Engineer: The target is a NUDIX domain-containing protein from Parabacteroides, possibly just one domain of it. The site spans an exposed strand and the nearby C-terminal helix, and the binder is a 94-residue minibinder.

Target sequence: MARQVYAVIGDTNQRKILVFRKKEYAYFYENEHFYSDPSPYFRYYPQGKYVIHGGGQYCFPGGGTTNFEPESHAAYRELREETGLALVDGQYPQLEFSFKEFYALYINVGGDFNDIFARIACAFQSRERALREIQAEIGHLREADYNDPETFDCAVRDAAFGKLKNISIVDDELQNMRVERLDNMFGRIFDPTSPTTGWFYKIQNTLKEVL

Starting binder: MSRRERRRRMRRDLYKIIRLMFRKKLSEEEILEALEKLAEKFKDDGFRFELEVDDDGIIYFRASDSDSDSDDDLVVLRLSNNGGLRISLDEDDD

The predicted pose of the binder on its target:
């Protein structure tokens, strides 16, 4: 049964965590490959695809579990897919929170926090550079030069994959991140009664109380 | 004191114990002692507490509402022998 899971990176001693912002429009999904072949599920959206849940809002990396997938495994997987950060279960102390509607995994990376921030920032910068290069390359393609729209779409997709195959981010749903201190997170950045942001507030409030 | 306020106080004290567990400031014996002391502190506040260690050495701590006909847990802690800590929370109006 699918369940929503979230991953939270933090430094417990400094009482700070990474908070992300969802893109309003995502340009690619399933950016994975086997050797030189893209995933058959890889998709590139030249105009962007609207992010249905929580676009533009603050969030943590996360998503749904797959069939029989343990929640902690899903949280690490979603973290890797959305930030490029591949952590090993057991590498850091962690807390698992099973809420009625969702699951949250808090990972205390401690003194590695600044290095982890830099690694994710680098992954975001590489992604944005790749997206700019794709736009420049596809801007030289003329639909009229192709026999049909499908052949043109394949050329666009091939150009996109050519730039994205070396990028660690799999799903283009996170725009950026910032460091937030747990003691300063209450207030105006979200609506605690909203079904699309209530989980974010509950995670923050619980971490403030527990940590 | 209202039932909601009693739940909030109990959870707050439990969270202090969890904080010490997570920061590895308590031995297994100290964890069990702290949980027993919490249960004793709140024994007359309308809670039912269960503390057990299973055959694999996993510690379970459960708190439920003794005044309710429901067996629904308010909080469940699970501490595995590899140090993993899982906290299951009821989404009450707190």
């Amino acid at each position: 049964m699918a369940r929503q899971v979230y991953a939270v990176i933090g430094d417990t001693n400094q009482r700070k965590i990474l908070v992300f912002r969802k893109k309003e429009y995502a340009y690619f999904y399933e950016n994975e490959h086997f050797y030189s072949d893209p995933s058959p599920y890889f998709r590139y959206y030249p105009q962007g695809k609207y992010v249905i849940h929580g676009g533009g809002q603050y969030c943590f990396p996360g998503g749904g579990t797959t069939n029989f997938e343990p929640e902690s495994h899903a949280a690490y997987r979603e973290l890797r897919e959305e930030t490029g950060l591949a952590l090993v279960d057991g590498q850091y102390p962690q807390l698992e929170f099973s809420f009625k509607e969702f699951y949250a995994l808090y990972i205390n990376v401690g003194g590695d926090f600044n290095d982890i921030f830099a690694r994710i920032a680098c992954a975001f910068q590489s992604r944005e550079r790749a997206l700019r290069e794709i736009q420049a390359e596809i801007g030289h393609l003329r639909e009229a030069d192709y026999n049909d729209p499908e052949t043109f779409d394949c050329a666009v997709r091939d150009a996109a994959f050519g730039k994205l195959k070396n990028i660690s981010i799999v799903d283009d749903e996170l725009q950026n991140m910032r460091v937030e201190r747990l003691d300063n997170m209450f207030g105006r950045i979200f609506d605690p009664t909203s079904p699309t942001t209530g989980w974010f507030y509950k995670i923050q409030n619980t971490l403030k109380e527990v940590l | 004191m209202s039932r909601r306020e009693r739940r909030r106080r109990m959870r707050r004290d439990l969270y202090k114990i969890i904080r010490l567990m997570f920061r590895k400031k308590l031995s297994e014996e100290e964890i069990l002692e702290a949980l027993e002391k919490l249960a004793e502190k709140f024994k007359d506040d309308g809670f039912r507490f269960e503390l057990e260690v299973d055959d694999d050495g996993i510690i379970y701590f459960r708190a439920s509402d003794s005044d309710s006909d429901s067996d629904d847990d308010l909080v469940v802690l699970r501490l595995s022998n590899n140090g993993g800590l899982r906290i299951s929370l009821d989404e009450d109006d707190d």

Analyst: All the structures and binding effects here are computed, and none is measured. The binder's first helix meets the target's C-terminus, while its fourth strand pairs with the target's backbone at Glu96 and Ser98. Each design is compared with the parent sequence, the best one so far.

Engineer: In the binder's first helix, Phe22 rests against target Thr12, Pro93, Gln94, Leu95, Tyr106, Asn108 and Leu211. Would you keep Phe22Thr or drop it?

Analyst: Keep it; predicted binding improves, so it enters the parent sequence. Threonine gives up most of those contacts, but touches target Leu95 and hydrogen-bonds to the backbone of target Val210. A small polar side chain may fit here more comfortably than a ring.

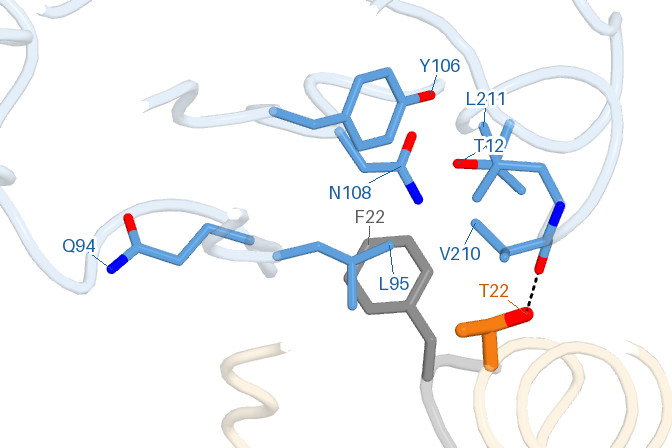
Phe22Thr near target Leu95, Tyr106 and Val210, with the old side chain gray, the new one orange and target residues blue. Only one of the repeated predictions is pictured each time, with dashes for its possible hydrogen bonds; the text follows the consensus of the predictions, so the two can differ.

Engineer: Leu85, in the binder's strand, touches target Leu95 and pairs with the backbone of target Glu96. Asp92, in its tail, forms a salt bridge with target Lys100. True or false: Leu85Lys with Asp92Glu would outperform the parent sequence.

Analyst: False, it is predicted to underperform badly. Glu92 keeps the salt bridge, but Lys85 loses the hydrophobic contact and pairs with target Gln94 instead. That suggests a displaced strand, though neither substitution is isolated.

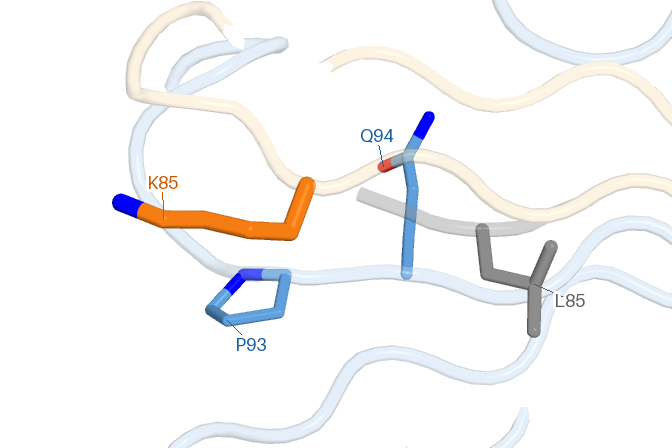
Leu85Lys near target Pro93 and Gln94, with the old binder laid onto the new pose.

Engineer: Ser88, in the same strand, only grazes target Ser98. Would Ser88Asp hurt the binder's grip?

Analyst: No, it is predicted to improve it, and Asp88 joins the parent sequence. Its carboxylate hydrogen-bonds to target Ser98, probably adding a useful link across the paired strands. Binder Ile87 also shifts from target Phe97 to Leu95.

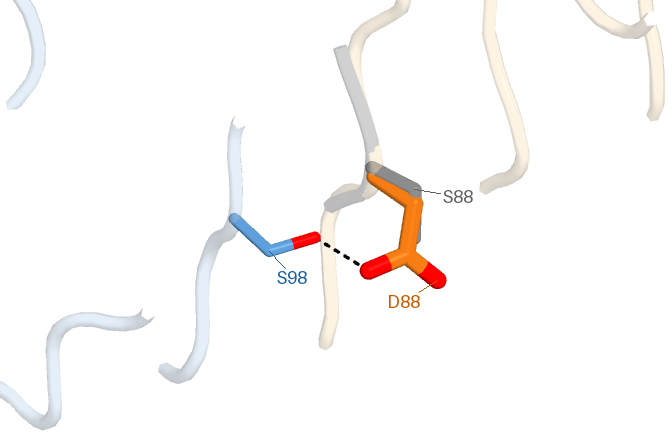
Ser88Asp beside target Ser98.

Engineer: Arg19, in the binder's helix, forms a salt bridge and a backbone hydrogen bond with target Glu209, and lies against target Val210. True or false: Arg19Glu strengthens binding.

Analyst: False; predicted binding gets much weaker. Glutamate keeps only the Val210 contact. Both links to Glu209 disappear, and facing it with another negative charge probably adds to the cost.

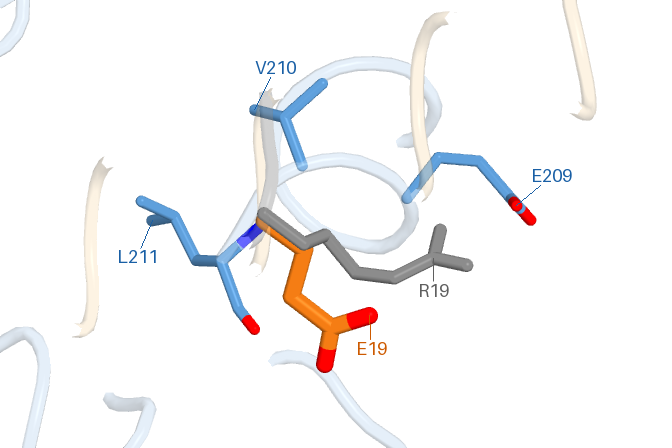
Arg19Glu near target Glu209, Val210 and Leu211.

Engineer: Binder Thr22 now bonds to the backbone of target Val210 and touches Leu211. In the binder's strand, Arg86 forms salt bridges with target Glu71 and Glu96 and leans on Tyr103. Does Thr22His with Arg86Asn push affinity up or down?

Analyst: Sharply down, in the prediction. His22 trades its backbone bond for hydrogen bonds to target Thr12 and Asn108, plus wider packing. Asn86 only rests on target Glu96. Losing the salt bridges is a plausible cause, but either substitution could contribute.

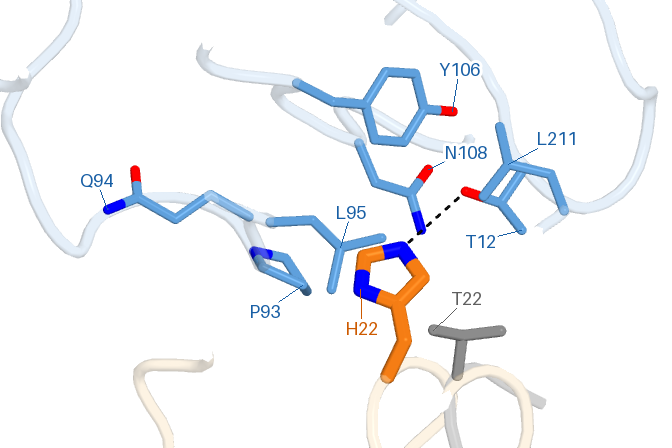
Thr22His among target Thr12, Leu95, Tyr106 and Asn108.

Engineer: Binder Asp88 hydrogen-bonds to target Ser98. Its neighbor Leu89 pairs with that serine's backbone and packs against target Phe99. Would you keep Asp88Glu with Leu89Ala?

Analyst: Drop it; predicted binding suffers. Glu88 touches Ser98 without the hydrogen bond, while Ala89 keeps the pairing and meets Phe99 with a smaller side chain. Either change could loosen this end of the strand.

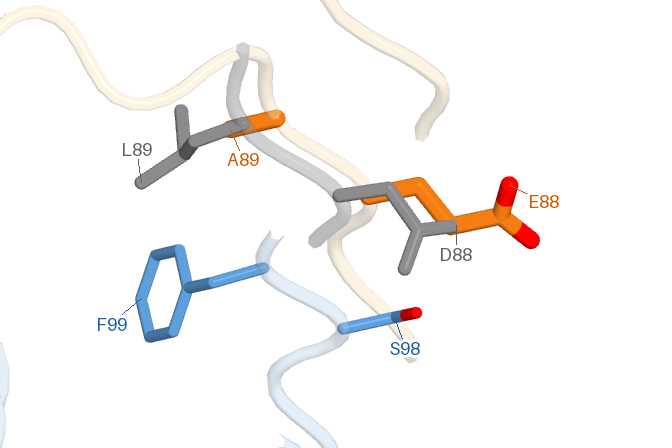
Leu89Ala and Asp88Glu beside target Ser98 and Phe99.

Engineer: True or false: Leu89Ala alone, replacing that leucine against target Phe99, would outperform the parent sequence.

Analyst: False, it is expected to underperform. The backbone pairing and Phe99 contact persist, but a methyl group probably covers too little of the aromatic ring.

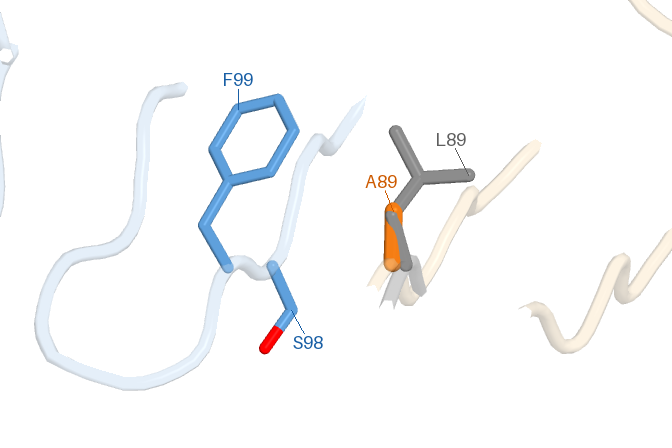
Leu89Ala beside target Ser98 and Phe99.

Engineer: Would Leu85Tyr, where the binder's strand lies against target Leu95, hurt the grip?

Analyst: Yes, it is predicted to weaken binding greatly. Tyrosine keeps that contact and the backbone pairing, although binder Ile87 moves off Leu95. The position's own contacts don't explain so large a loss; a bulky ring with a hydroxyl may fit poorly.

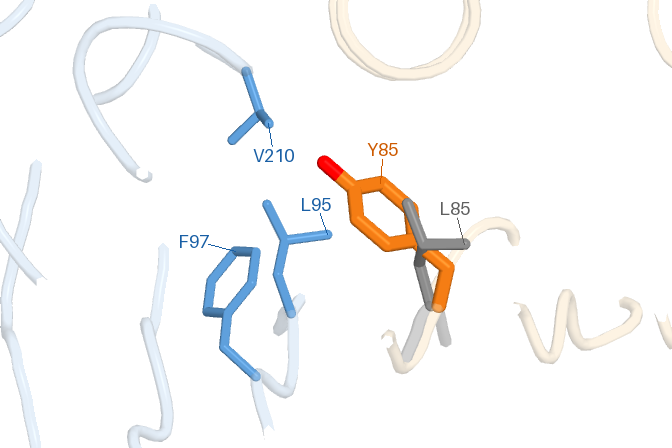
Leu85Tyr near target Leu95, Phe97 and Val210.

Engineer: Binder Arg19 holds target Glu209, and binder Leu89 covers target Phe99. True or false: Arg19Lys with Leu89Lys strengthens binding.

Analyst: False; computed binding is far weaker. Despite its positive charge, Lys19 loses both links to Glu209 and only touches target Val210 and Leu211. Lys89 keeps leucine's contacts but brings a charge near the ring. Both could be costly, and this design cannot separate them.

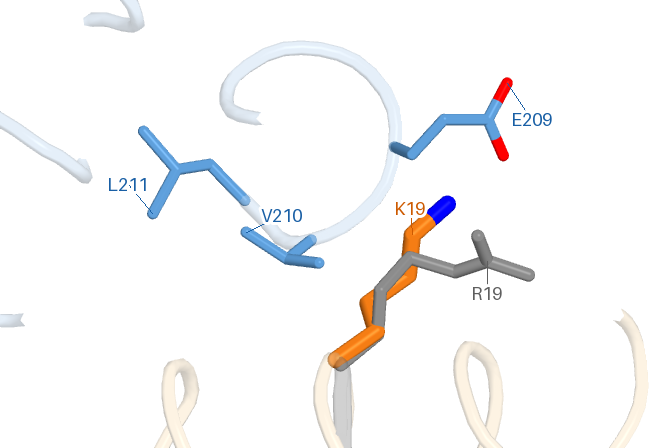
Arg19Lys near target Glu209, Val210 and Leu211.

Engineer: Does Asp88Asn, at the binder's hydrogen bond to target Ser98, push affinity up or down?

Analyst: Down, according to the model. Asparagine touches Ser98 but makes no hydrogen bond. It is about aspartate's size, so the charged carboxylate seems the better partner for the serine.

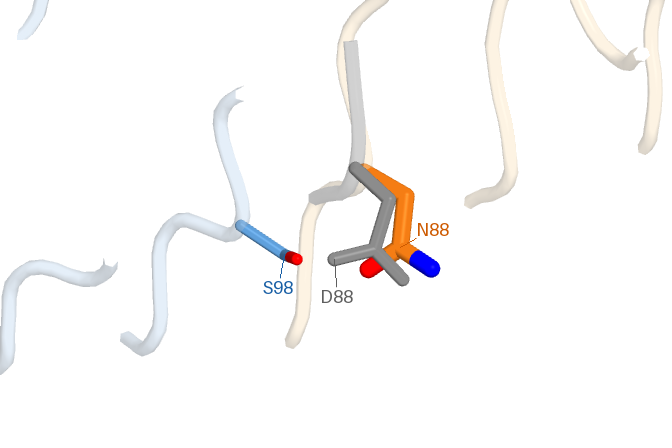
Asp88Asn beside target Ser98.

Engineer: Leu85Arg replaces the binder's leucine against target Leu95. Keep it or drop it?

Analyst: Drop it; predicted binding suffers heavily. The model cannot place this binder reliably, so no new contacts can be described. A long, charged side chain probably clashes with the hydrophobic character of this spot.

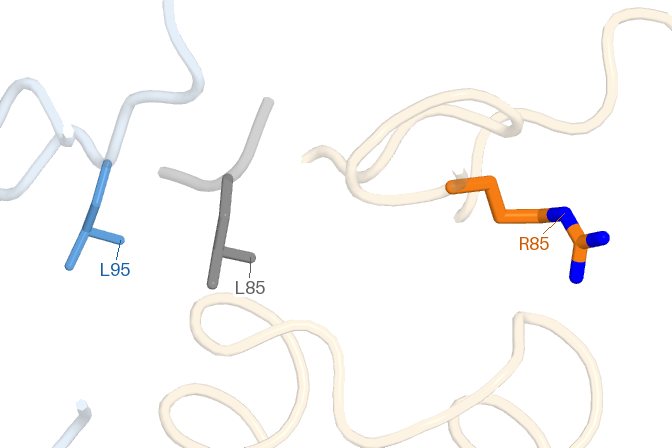
Leu85Arg near target Leu95, with the variant laid onto the earlier design's pose.

Engineer: Glu91, in the binder's tail, just brushes target Phe99. True or false: Glu91Ile would outperform the parent sequence.

Analyst: False, it is predicted to underperform. Isoleucine finds no lasting contact with the target, so the extra hydrophobic surface seems to buy nothing. The contacts leave the decline unexplained.

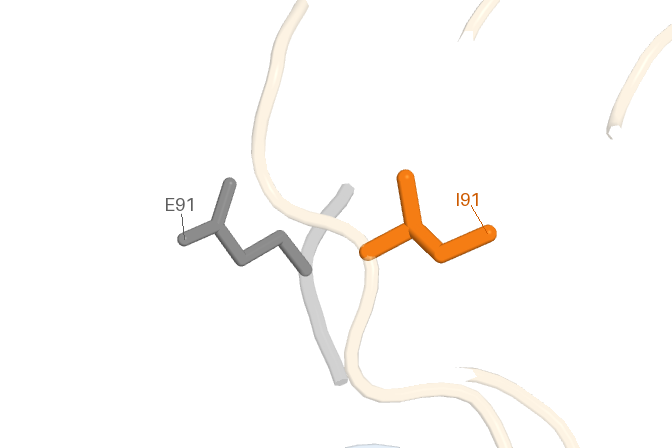
Glu91Ile, with no target residue close enough to be drawn.

Engineer: Would Asp88Glu alone, changing the binder's partner for target Ser98, hurt the grip?

Analyst: Yes, modelled binding weakens. Glutamate hardly reaches Ser98 and loses the hydrogen bond, despite having the same charge. Together with the asparagine result, this suggests that both length and charge matter.

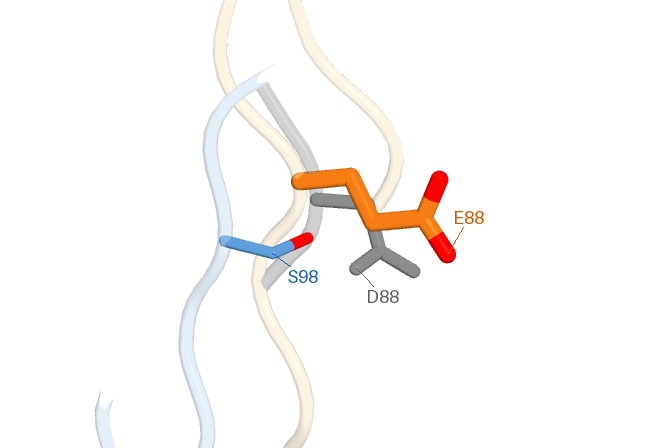
Asp88Glu beside target Ser98.

Engineer: Binder Arg19 bonds to target Glu209 and rests on Val210. True or false: Arg19Phe strengthens binding.

Analyst: False; predicted binding falls steeply. The ring lies against target Val210 and Leu211, but cannot replace the polar links. Every replacement here loses the hold on Glu209, which points to arginine's guanidinium group as an anchor.

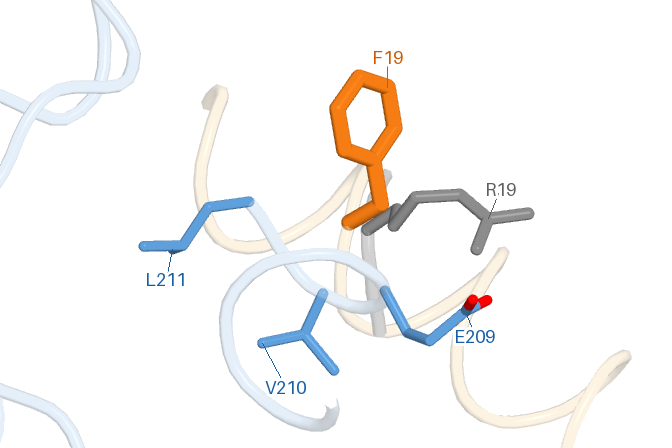
Arg19Phe near target Glu209, Val210 and Leu211.

Engineer: Binder Arg86 bridges target Glu71 and Glu96, while binder Leu89 meets target Ser98 and Phe99. Does Arg86Asn with Leu89Ser push affinity up or down?

Analyst: Far down, by prediction. The binder adopts a different pose, and neither new residue keeps a stable target contact. Removing a charged anchor and a hydrophobic one together probably unseats the strand, though their shares are unknown.

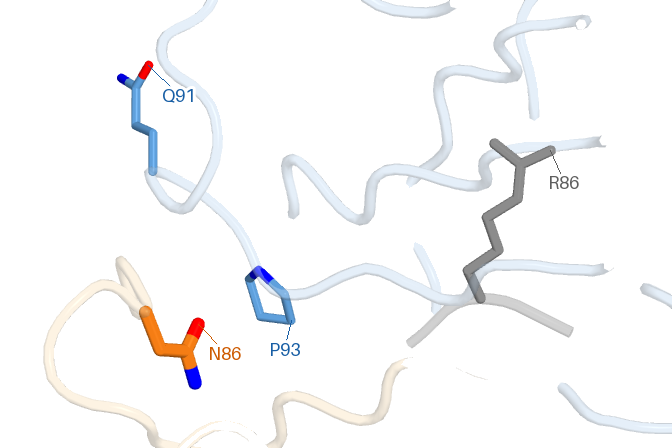
Arg86Asn near target Gln91 and Pro93, with the old binder laid onto the new pose.

Engineer: Would you keep Leu85Phe, at the binder's contact with target Leu95?

Analyst: Drop it; predicted binding suffers, though less than with tyrosine or arginine. The contacts match leucine's, so they don't explain the loss. The series suggests a spot that wants a nonpolar side chain and suits leucine's shape better than a ring's.

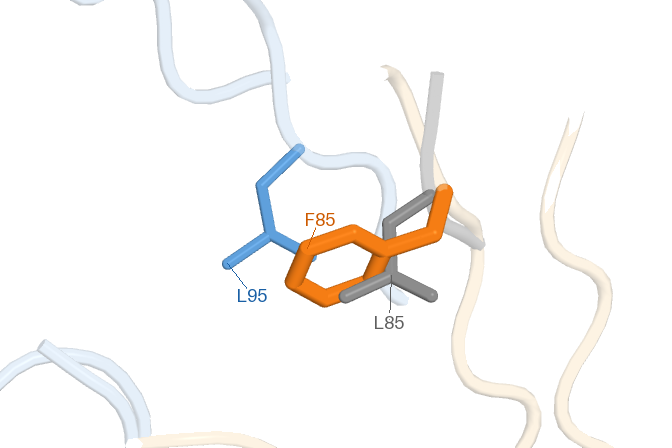
Leu85Phe beside target Leu95.

Engineer: Gly84, in the binder's strand, has no consistent target contact, and Leu89 lies against target Phe99. True or false: Gly84Asn with Leu89Phe would outperform the parent sequence.

Analyst: True, it is predicted to outperform it, and both substitutions carry forward. Asn84 rests on target Gln94 and hydrogen-bonds to its backbone. Phe89 keeps the strand pairing and sets a ring against Phe99. They may secure opposite ends of the strand, but neither can be credited alone.

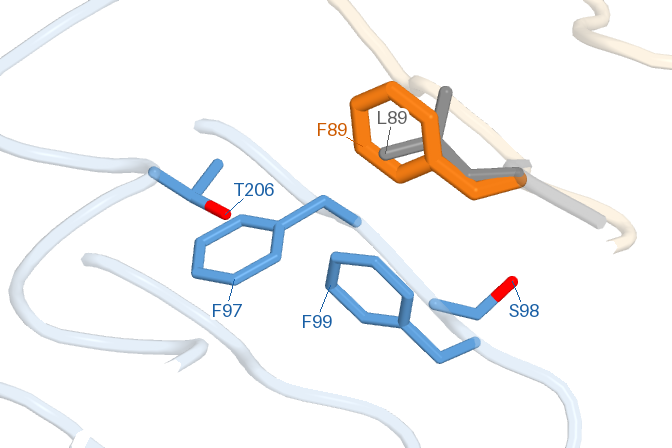
Leu89Phe near target Phe97, Ser98, Phe99 and Thr206.

Engineer: Binder Thr22 still bonds to the backbone of target Val210 and touches Leu211. Would Thr22Phe hurt the grip in this parent sequence?

Analyst: Yes, it is expected to weaken binding. The ring regains broad contact, including target Thr12, Leu95 and Tyr106, but the backbone bond goes, as does binder Arg19's salt bridge with target Glu209. The extra bulk may disturb those polar links.

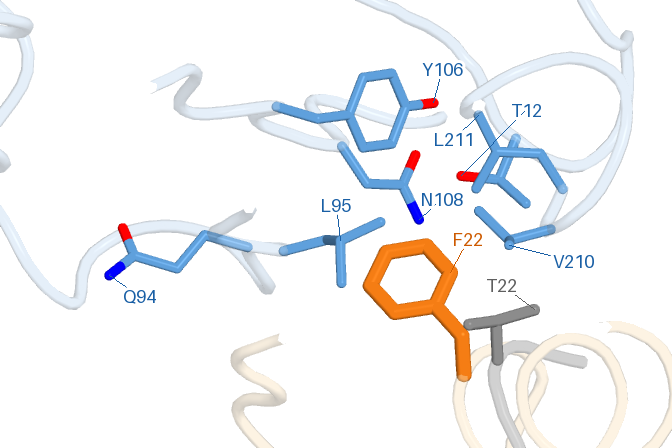
Thr22Phe near target Thr12, Leu95, Tyr106 and Val210.

Engineer: Which design comes out best overall?

Analyst: The one carrying Phe22Thr, Gly84Asn, Ser88Asp and Leu89Phe. It is predicted to bind far better than the starting binder, and its interface is modelled with confidence.

Final binder: MSRRERRRRMRRDLYKIIRLMTRKKLSEEEILEALEKLAEKFKDDGFRFELEVDDDGIIYFRASDSDSDSDDDLVVLRLSNNGNLRIDFDEDDD

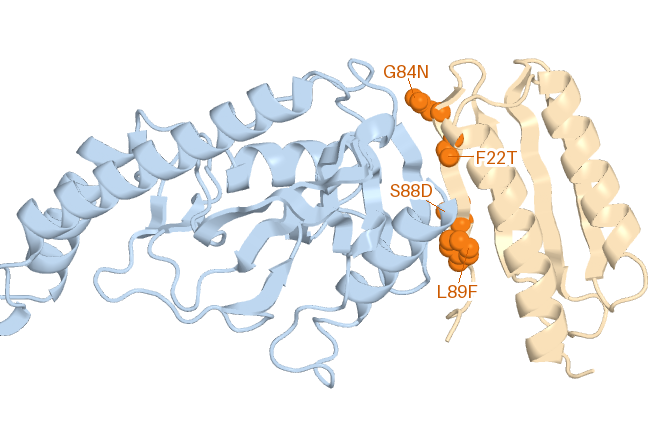
The whole final complex, with the target pale blue, the binder pale orange and the side chains that differ from the start as orange spheres.

Engineer: So what does this target want from a binder?

Analyst: The predictions favor a strand paired with target Glu96 and Ser98, with leucine at binder position 85 against target Leu95, aspartate at 88 for target Ser98, and a large hydrophobic residue at 89 against target Phe99. Asn84 and Phe89 are supported only as a pair. Arg86 looks worth keeping for target Glu71 and Glu96, although it is never changed alone.

In the binder's helix, they favor arginine at 19 for target Glu209 and a small threonine at 22, bonded to the backbone of target Val210. They argue against rings or positive charges at 85, glutamate or asparagine at 88, alanine at 89, isoleucine at 91, and trading the helix's polar links for bulkier packing.